User: The target is aspartyl-tRNA amidotransferase subunit B from Petrotogaceae, possibly just one domain of it. Its helical surface mixes long, flexible, charged side chains with a few nonpolar ones. How can a 65-residue minibinder grip a surface so comfortable in water?

Target: MLKEKLMEDLKKFMKEKNQIALNTVKLLRSEIKKAEIDTQKELNDDEIIKIIKKQVKMRNESIKQFKDAGRNDLVVNEEKEIAFLKNYLPEEMSEEEIKNIISSIIKEMNATPKQFGLVMKTAIQKIGNQADGSIISKIVKEILG

Starting binder: MTEREQYEQEIAELKAEHARVQAVYDALDKDGNPGFEPIKKGLKLLLKDIQESIDLIQWYLEQNQ

This is the structural model for those sequences.
């Protein structure tokens, strides 16, 4: 369970006095708590992974802005936080693995290009959090079109 | 500020937040309006999370005596 692993890691980082990792996990736990209050339920691992992916995306966007402003000192901190966040994400599928899954879906459905949306929905359900939707979309288009 | 003083301040802030949230929960519970049950459930989750944070920091400070 990711919530339990986050608590275990928080204790570890406190003992190690790893301030960057500590702050990163504290912020992630804060985002999880906010989402639980908004939805009035405890989040499962898949929901937590979505929060982590959003946090990584936001930090990548900040890195671009910091580089454009000449603030490379701030980039280093963001990159370290991204590295810690990625430790909680499942391993990403290779592009070849994604292609194999999508090809199988298309064959089973005997899908045509006008069924792009249905193929996308099925692929996202099968692949889940192991690939970005933009990569899945690209590969579906390549195979269907 | 020392590491201990920073954590003690964080505990005090968390306890104050817990008390504020508890007071809101108690007021809604006393009102008894069934329309408040979803809000009360969210507040219970928040209270649990605040208490876990307090317990974690207290555990840490006890390790470093």
């Amino acid at each position: 369970m990711l919530k339990e692993k986050l608590m275990e890691d928080l204790k570890k980082f406190m003992k190690e006095k790893n301030q960057i990792a500590l702050n990163t996990v504290k912020l992630l736990r804060s985002e999880i708590k906010k989402a639980e209050i908004d939805t009035q339920k405890e989040l499962n691992d898949d929901e937590i992974i979505k929060i982590i992916k959003k946090q990584v995306k936001m930090r990548n966007e900040s890195i671009k802005q910091f580089k454009d402003a000449g603030r490379n000192d701030l980039v280093v901190n963001e990159e370290k936080e991204i590295a810690f966040l990625k430790n909680y994400l499942p391993e990403e599928m290779s592009e070849e693995e994604i292609k194999n899954i999508i090809s199988s879906i298309i064959k089973e459905m005997n899908a045509t290009p006008k069924q792009f949306g249905l193929v996308m929905k099925t692929a996202i359900q099968k692949i889940g959090n192991q690939a970005d939707g933009s990569i899945i979309s690209k590969i579906v288009k390549e195979i269907l079109g | 500020m020392t590491e201990r003083e920073q954590y003690e301040q964080e505990i005090a802030e968390l306890k104050a937040e817990h008390a504020r949230v508890q007071a809101v929960y108690d007021a809604l519970d006393k009102d008894g309006n069934p329309g408040f049950e979803p809000i009360k459930k969210g507040l219970k989750l928040l209270l649990k999370d605040i208490q876990e944070s307090i317990d974690l920091i207290q555990w840490y400070l006890e390790q470093n005596q």

Expert: It has to repay the cost of displacing that water. The structures and binding effects here are all computed, not measured, and may be mistaken. The starting design has no reliably predicted position on the target.

User: Does the Q63E mutant have improved binding over the start?

Expert: No, predicted binding is on a par. The edit adds a negative charge to the binder's second helix, but neither version docks convincingly. The start remains the best design so far.

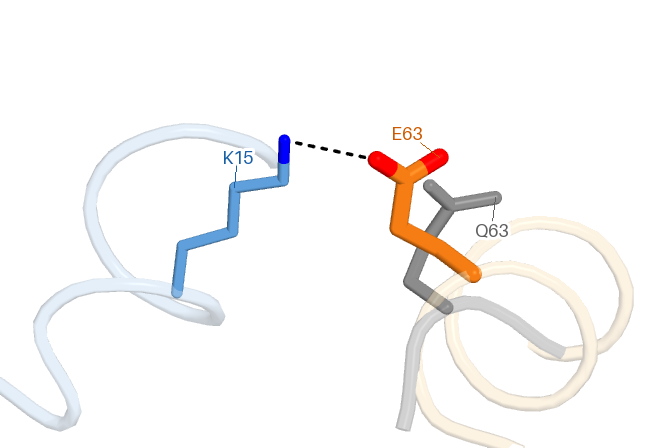
Q63E near target Lys15, with the old side chain gray, the new one orange and target residues blue. In every panel, a dashed line is a polar contact in that particular model; some don't hold up in repeat predictions, and the text doesn't count them.

User: Is the D49S mutant a stronger binder?

Expert: No, it is predicted to bind about as well. Trading an acid on helix 2 for a small hydroxyl leaves the placement uncertain, and the edit is dropped.

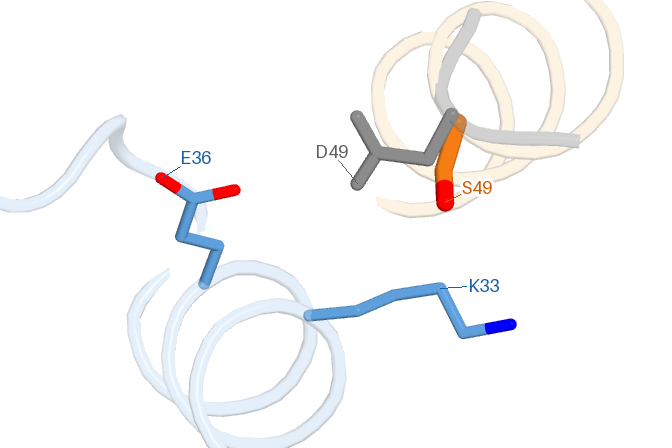
D49S with target Lys33 and Glu36.

User: How does P38N look for binding?

Expert: Unremarkable, with modelled binding unchanged. Asparagine frees the backbone from proline's ring in helix 2, but no clear binding mode emerges, so Pro38 stays.

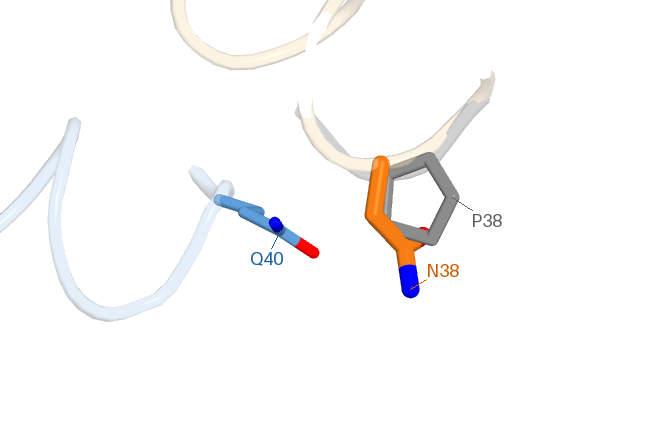
P38N with target Gln40.

User: Rate Y7I: helps, hurts, or neutral?

Expert: It hurts, by prediction. A branched aliphatic side chain replaces an aromatic one on helix 1. With neither version reliably placed, contacts cannot explain the loss.

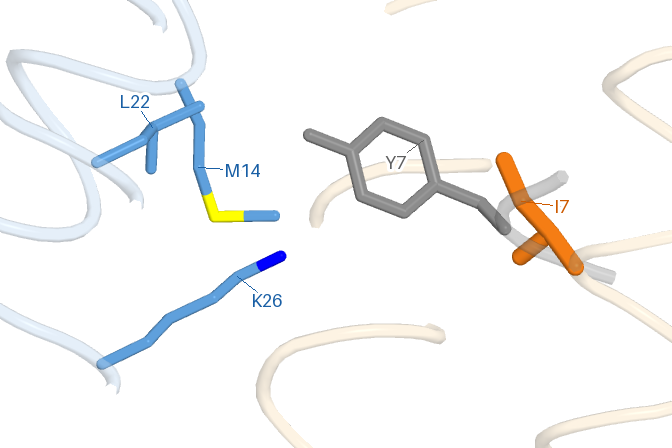
Y7I with target Met14, Leu22 and Lys26.

User: Does W59N make this a weaker binder?

Expert: Yes, it is expected to be weaker. Helix 2 gives up a broad indole ring for a small amide. Losing nonpolar surface may matter, though there is no dependable docking to confirm it.

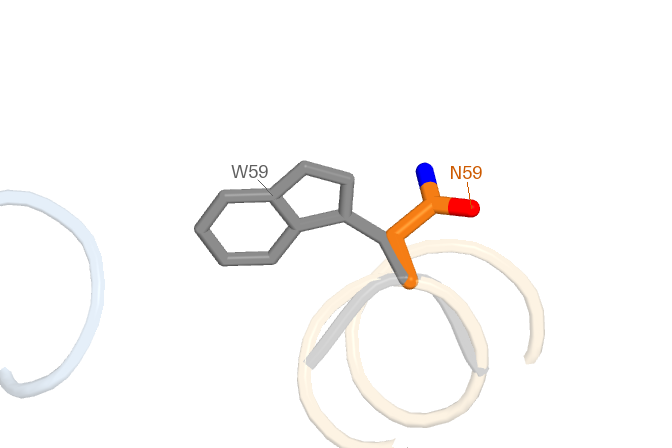
W59N, with the old binder laid onto the new pose and no target residue near enough to draw.

User: What's the effect of Y60T?

Expert: Negative, as computed. Threonine removes the neighboring ring and suits helices less well, but the placement is again unresolved. The start is still the best design so far.

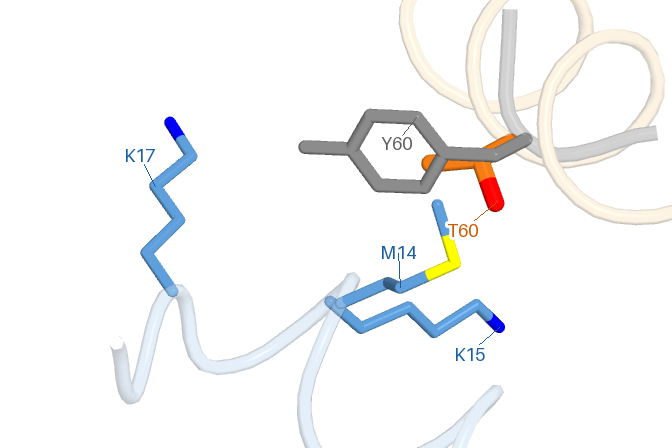
Y60T with target Met14, Lys15 and Lys17.

User: Does combining S53D and Q63E improve binding?

Expert: Yes, predicted binding improves, and the binder now takes a definite position. On helix 2, Asp53 forms salt bridges with target Arg29 and Lys33, while Glu63 pairs with target Lys15. Acids plausibly suit these two positive patches. Q63E alone changes little, so S53D seems necessary, although the two may cooperate. Both carry forward.

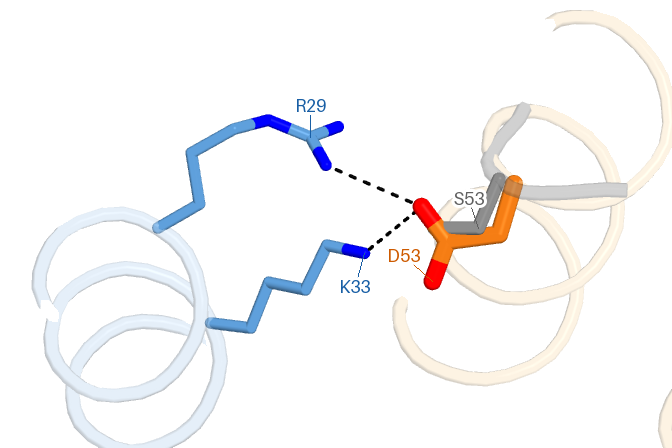
S53D with target Arg29 and Lys33.

User: Does adding D31A give a stronger binder?

Expert: Yes, stronger in the predictions. Neither residue at this helix 1 position keeps in contact with the target, so contacts don't explain it. Alanine's preference for helices might steady the binder itself. This mutant becomes the best design so far.

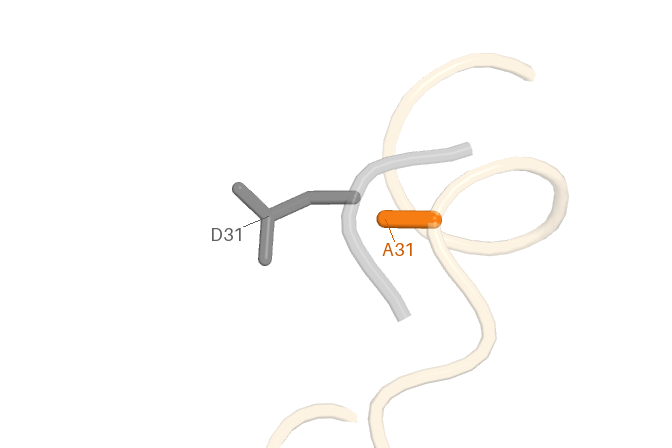
D31A, with no target residue near enough to draw.

User: How do L46V and D53H look together?

Expert: Poor; modelled binding deteriorates. On helix 2, Val46 still rests against target Ile37 as leucine does, but His53 loses the bridges to target Arg29 and Lys33. Binder Asp49 picks up Lys33 and escapes the like charge of target Glu36, apparently without making up the difference. The lost acid is the likelier cause, though the edits aren't separated. Neither is kept.

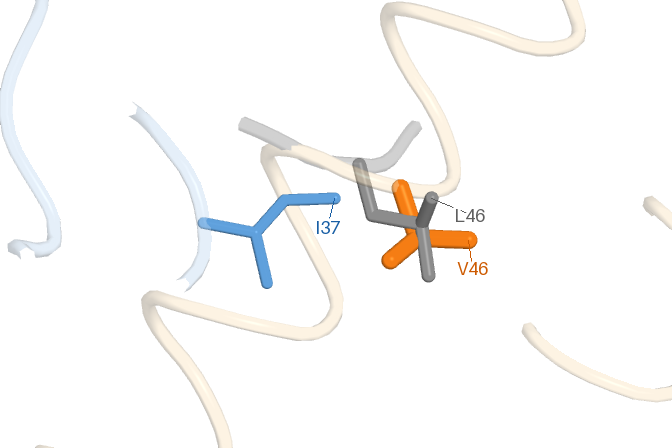
L46V with target Ile37.

User: Does Y60E help, hurt, or do nothing?

Expert: It hurts predicted binding badly. Binder Tyr60 lies against target Met14 and Lys15, and with glutamate the binder no longer docks reliably. Even beside lysine, an acid seems a poor substitute for a ring that can cover methionine and lysine's hydrocarbon stem.

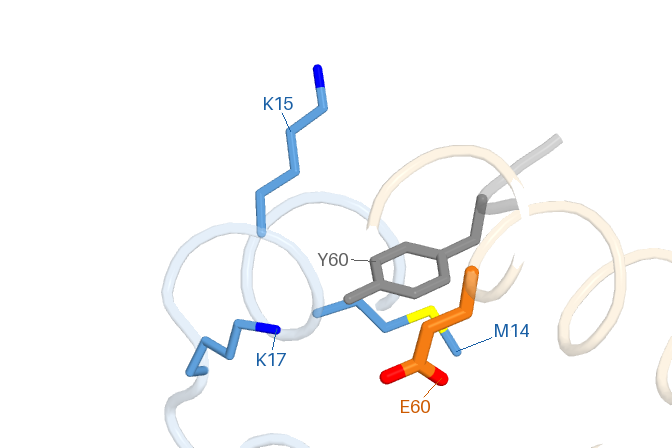
Y60E with target Met14, Lys15 and Lys17.

User: Is the W59Y mutant weaker than the best design so far?

Expert: Yes, it is computed to be far weaker. Binder Trp59 leans on target Lys11 and Lys15, whereas the tyrosine mutant has no settled placement. Being aromatic is apparently insufficient; spanning both lysines may take the larger indole.

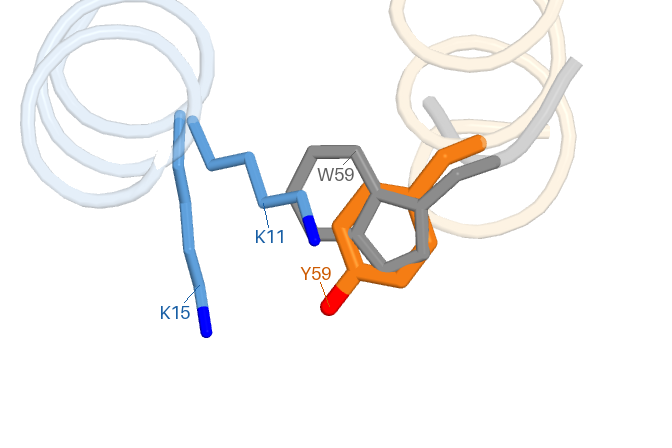
W59Y with target Lys11 and Lys15.

User: What does D53T do to binding?

Expert: Negative, and strongly so in the predictions. Threonine cannot form Asp53's salt bridges with target Arg29 and Lys33, and the docking becomes uncertain. Serine, histidine and threonine all appear in poorer designs, which suggests that negative charge matters here.

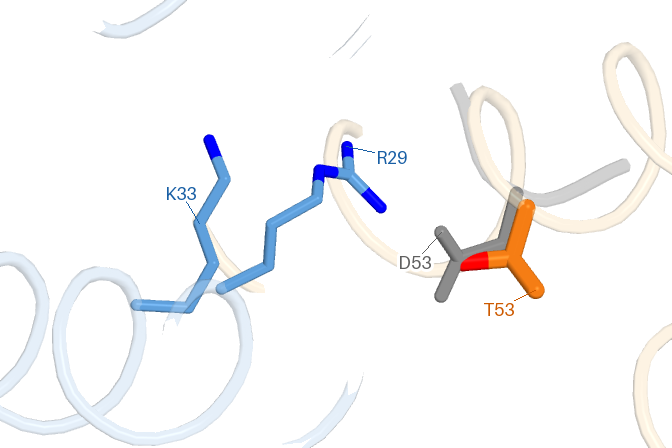
D53T with target Arg29 and Lys33.

User: Has binding improved in the E63D mutant?

Expert: No, it is predicted to be on a par. The shorter acid still pairs with target Lys15, whose flexibility probably accommodates either length. The binder retains Glu63.

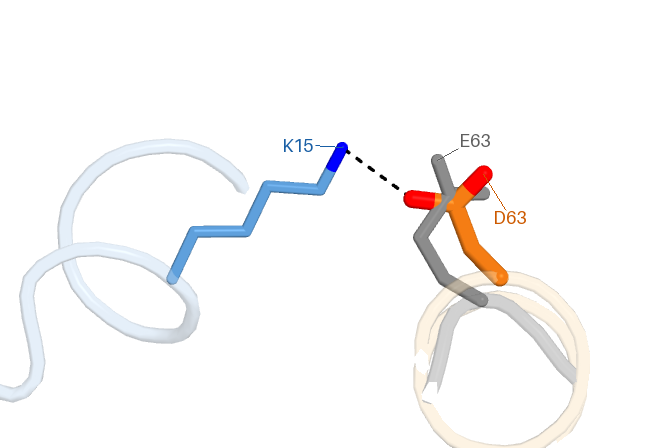
E63D with target Lys15.

User: Is the K48L mutant a stronger binder?

Expert: Yes, it is modelled as far stronger. Lys48 on helix 2 bridges to target Glu42 but also sits near the like charge of target Lys3. Leucine gives up both and nestles against target Ile37.

The binder shifts as well. Its Lys41 and Lys44 now meet Ile37, its Leu45 leaves target Gln40 and Lys41 for target Lys33, and its Pro38 loses a backbone hydrogen bond to Gln40. Burying Ile37 and relieving repulsion likely outweigh the lost polar bonds. This is now the best design so far.

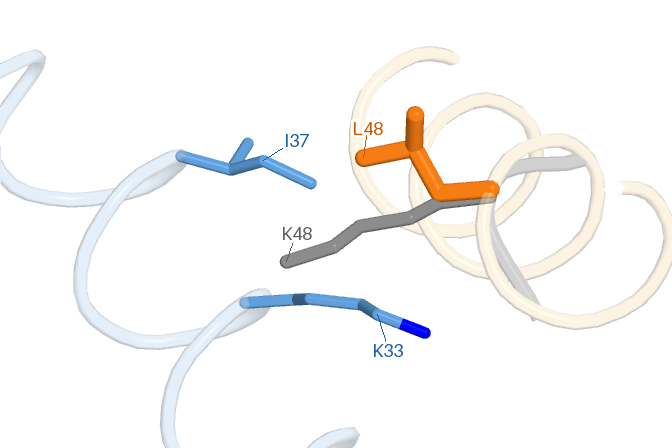
K48L with target Lys33 and Ile37, the old binder laid onto the new pose.

User: How does L56Y with E63D look?

Expert: Very poor; expected binding deteriorates sharply. Leu56 on helix 2 fits against target Leu10, Lys11 and Met14, and Glu63 pairs with target Lys15, but the mutant cannot be placed with confidence. E63D is neutral in the earlier background, so suspicion falls on tyrosine, perhaps too bulky or polar for this spot. Both edits are dropped.

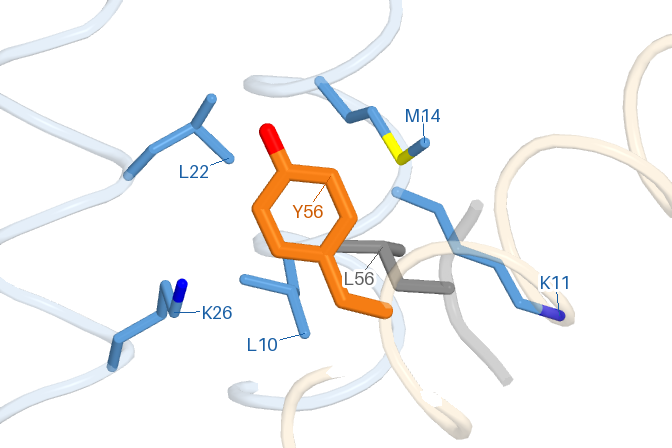
L56Y with target Leu10, Lys11, Met14, Leu22 and Lys26.

User: Rate K41Y with L45Q: helps, hurts, or neutral?

Expert: The pair hurts greatly, by prediction. On helix 2, Tyr41 meets target Gln40 instead of Ile37, and Gln45 touches only Ile37, where leucine also covers target Lys33 and Lys34.

The binder shifts, and its Lys44 leaves Ile37. Its Asp49 loses a hydrogen bond to target Ser30 and merely rests against Lys33 without the salt bridge, while its Glu52 gains contact with target Met7. Disrupting the cluster around Ile37 may be the cause, but neither edit can be blamed alone, and neither is kept.

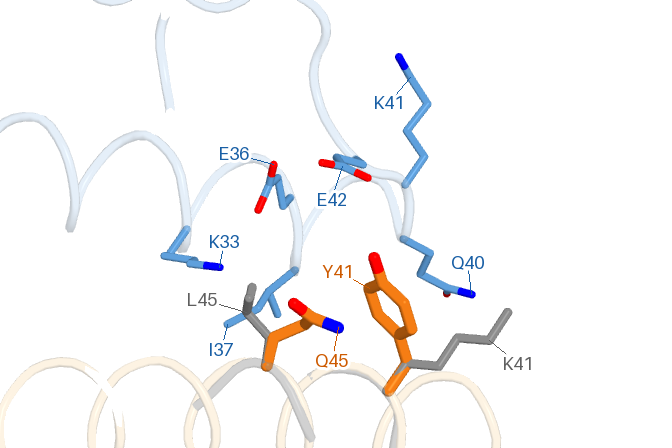
L45Q and K41Y with target residues including Lys33, Ile37 and Gln40, the old binder laid onto the new pose.

User: Which design comes out best overall?

Expert: The one carrying D31A, K48L, S53D and Q63E. It is predicted to bind far better than the start, with a confidently modelled interface.

Final binder: MTEREQYEQEIAELKAEHARVQAVYDALDKAGNPGFEPIKKGLKLLLLDIQEDIDLIQWYLEENQ

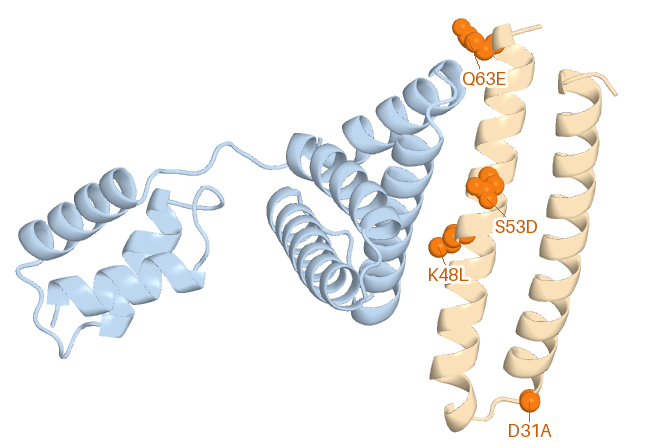
The final complex, with the target pale blue, the binder pale orange and side chains that differ from the start as orange spheres.

User: What does this target want from a binder?

Expert: The predictions favor a helix with two nonpolar patches and acids between them. In one patch, binder Leu45 and Leu48 gather around target Ile37, joined by binder Lys41 and Lys44. In the other, binder Leu56, Trp59 and Tyr60 cover target Leu10, Lys11, Met14 and Lys15, with Tyr7 reaching Met14 from helix 1.

In the middle, binder Asp49 engages target Ser30 and Lys33, and binder Glu52 pairs with Arg29 and Lys33. Position 53 favors an acid, which in the final model bridges to target Lys26 instead of its earlier partners. At the edge, binder Glu3 pairs with target Lys17, and either acid at position 63 can reach target Lys15.

The predictions argue against replacing the binder's rings at 7, 59 and 60, removing the charge at 53, or keeping lysine at 48. Paired edits also caution, less directly, against a bulky ring at 56 and against disturbing 41 and 45. Acids appear useful where they meet the target's positive charges, provided they do not displace side chains that cover its nonpolar surface.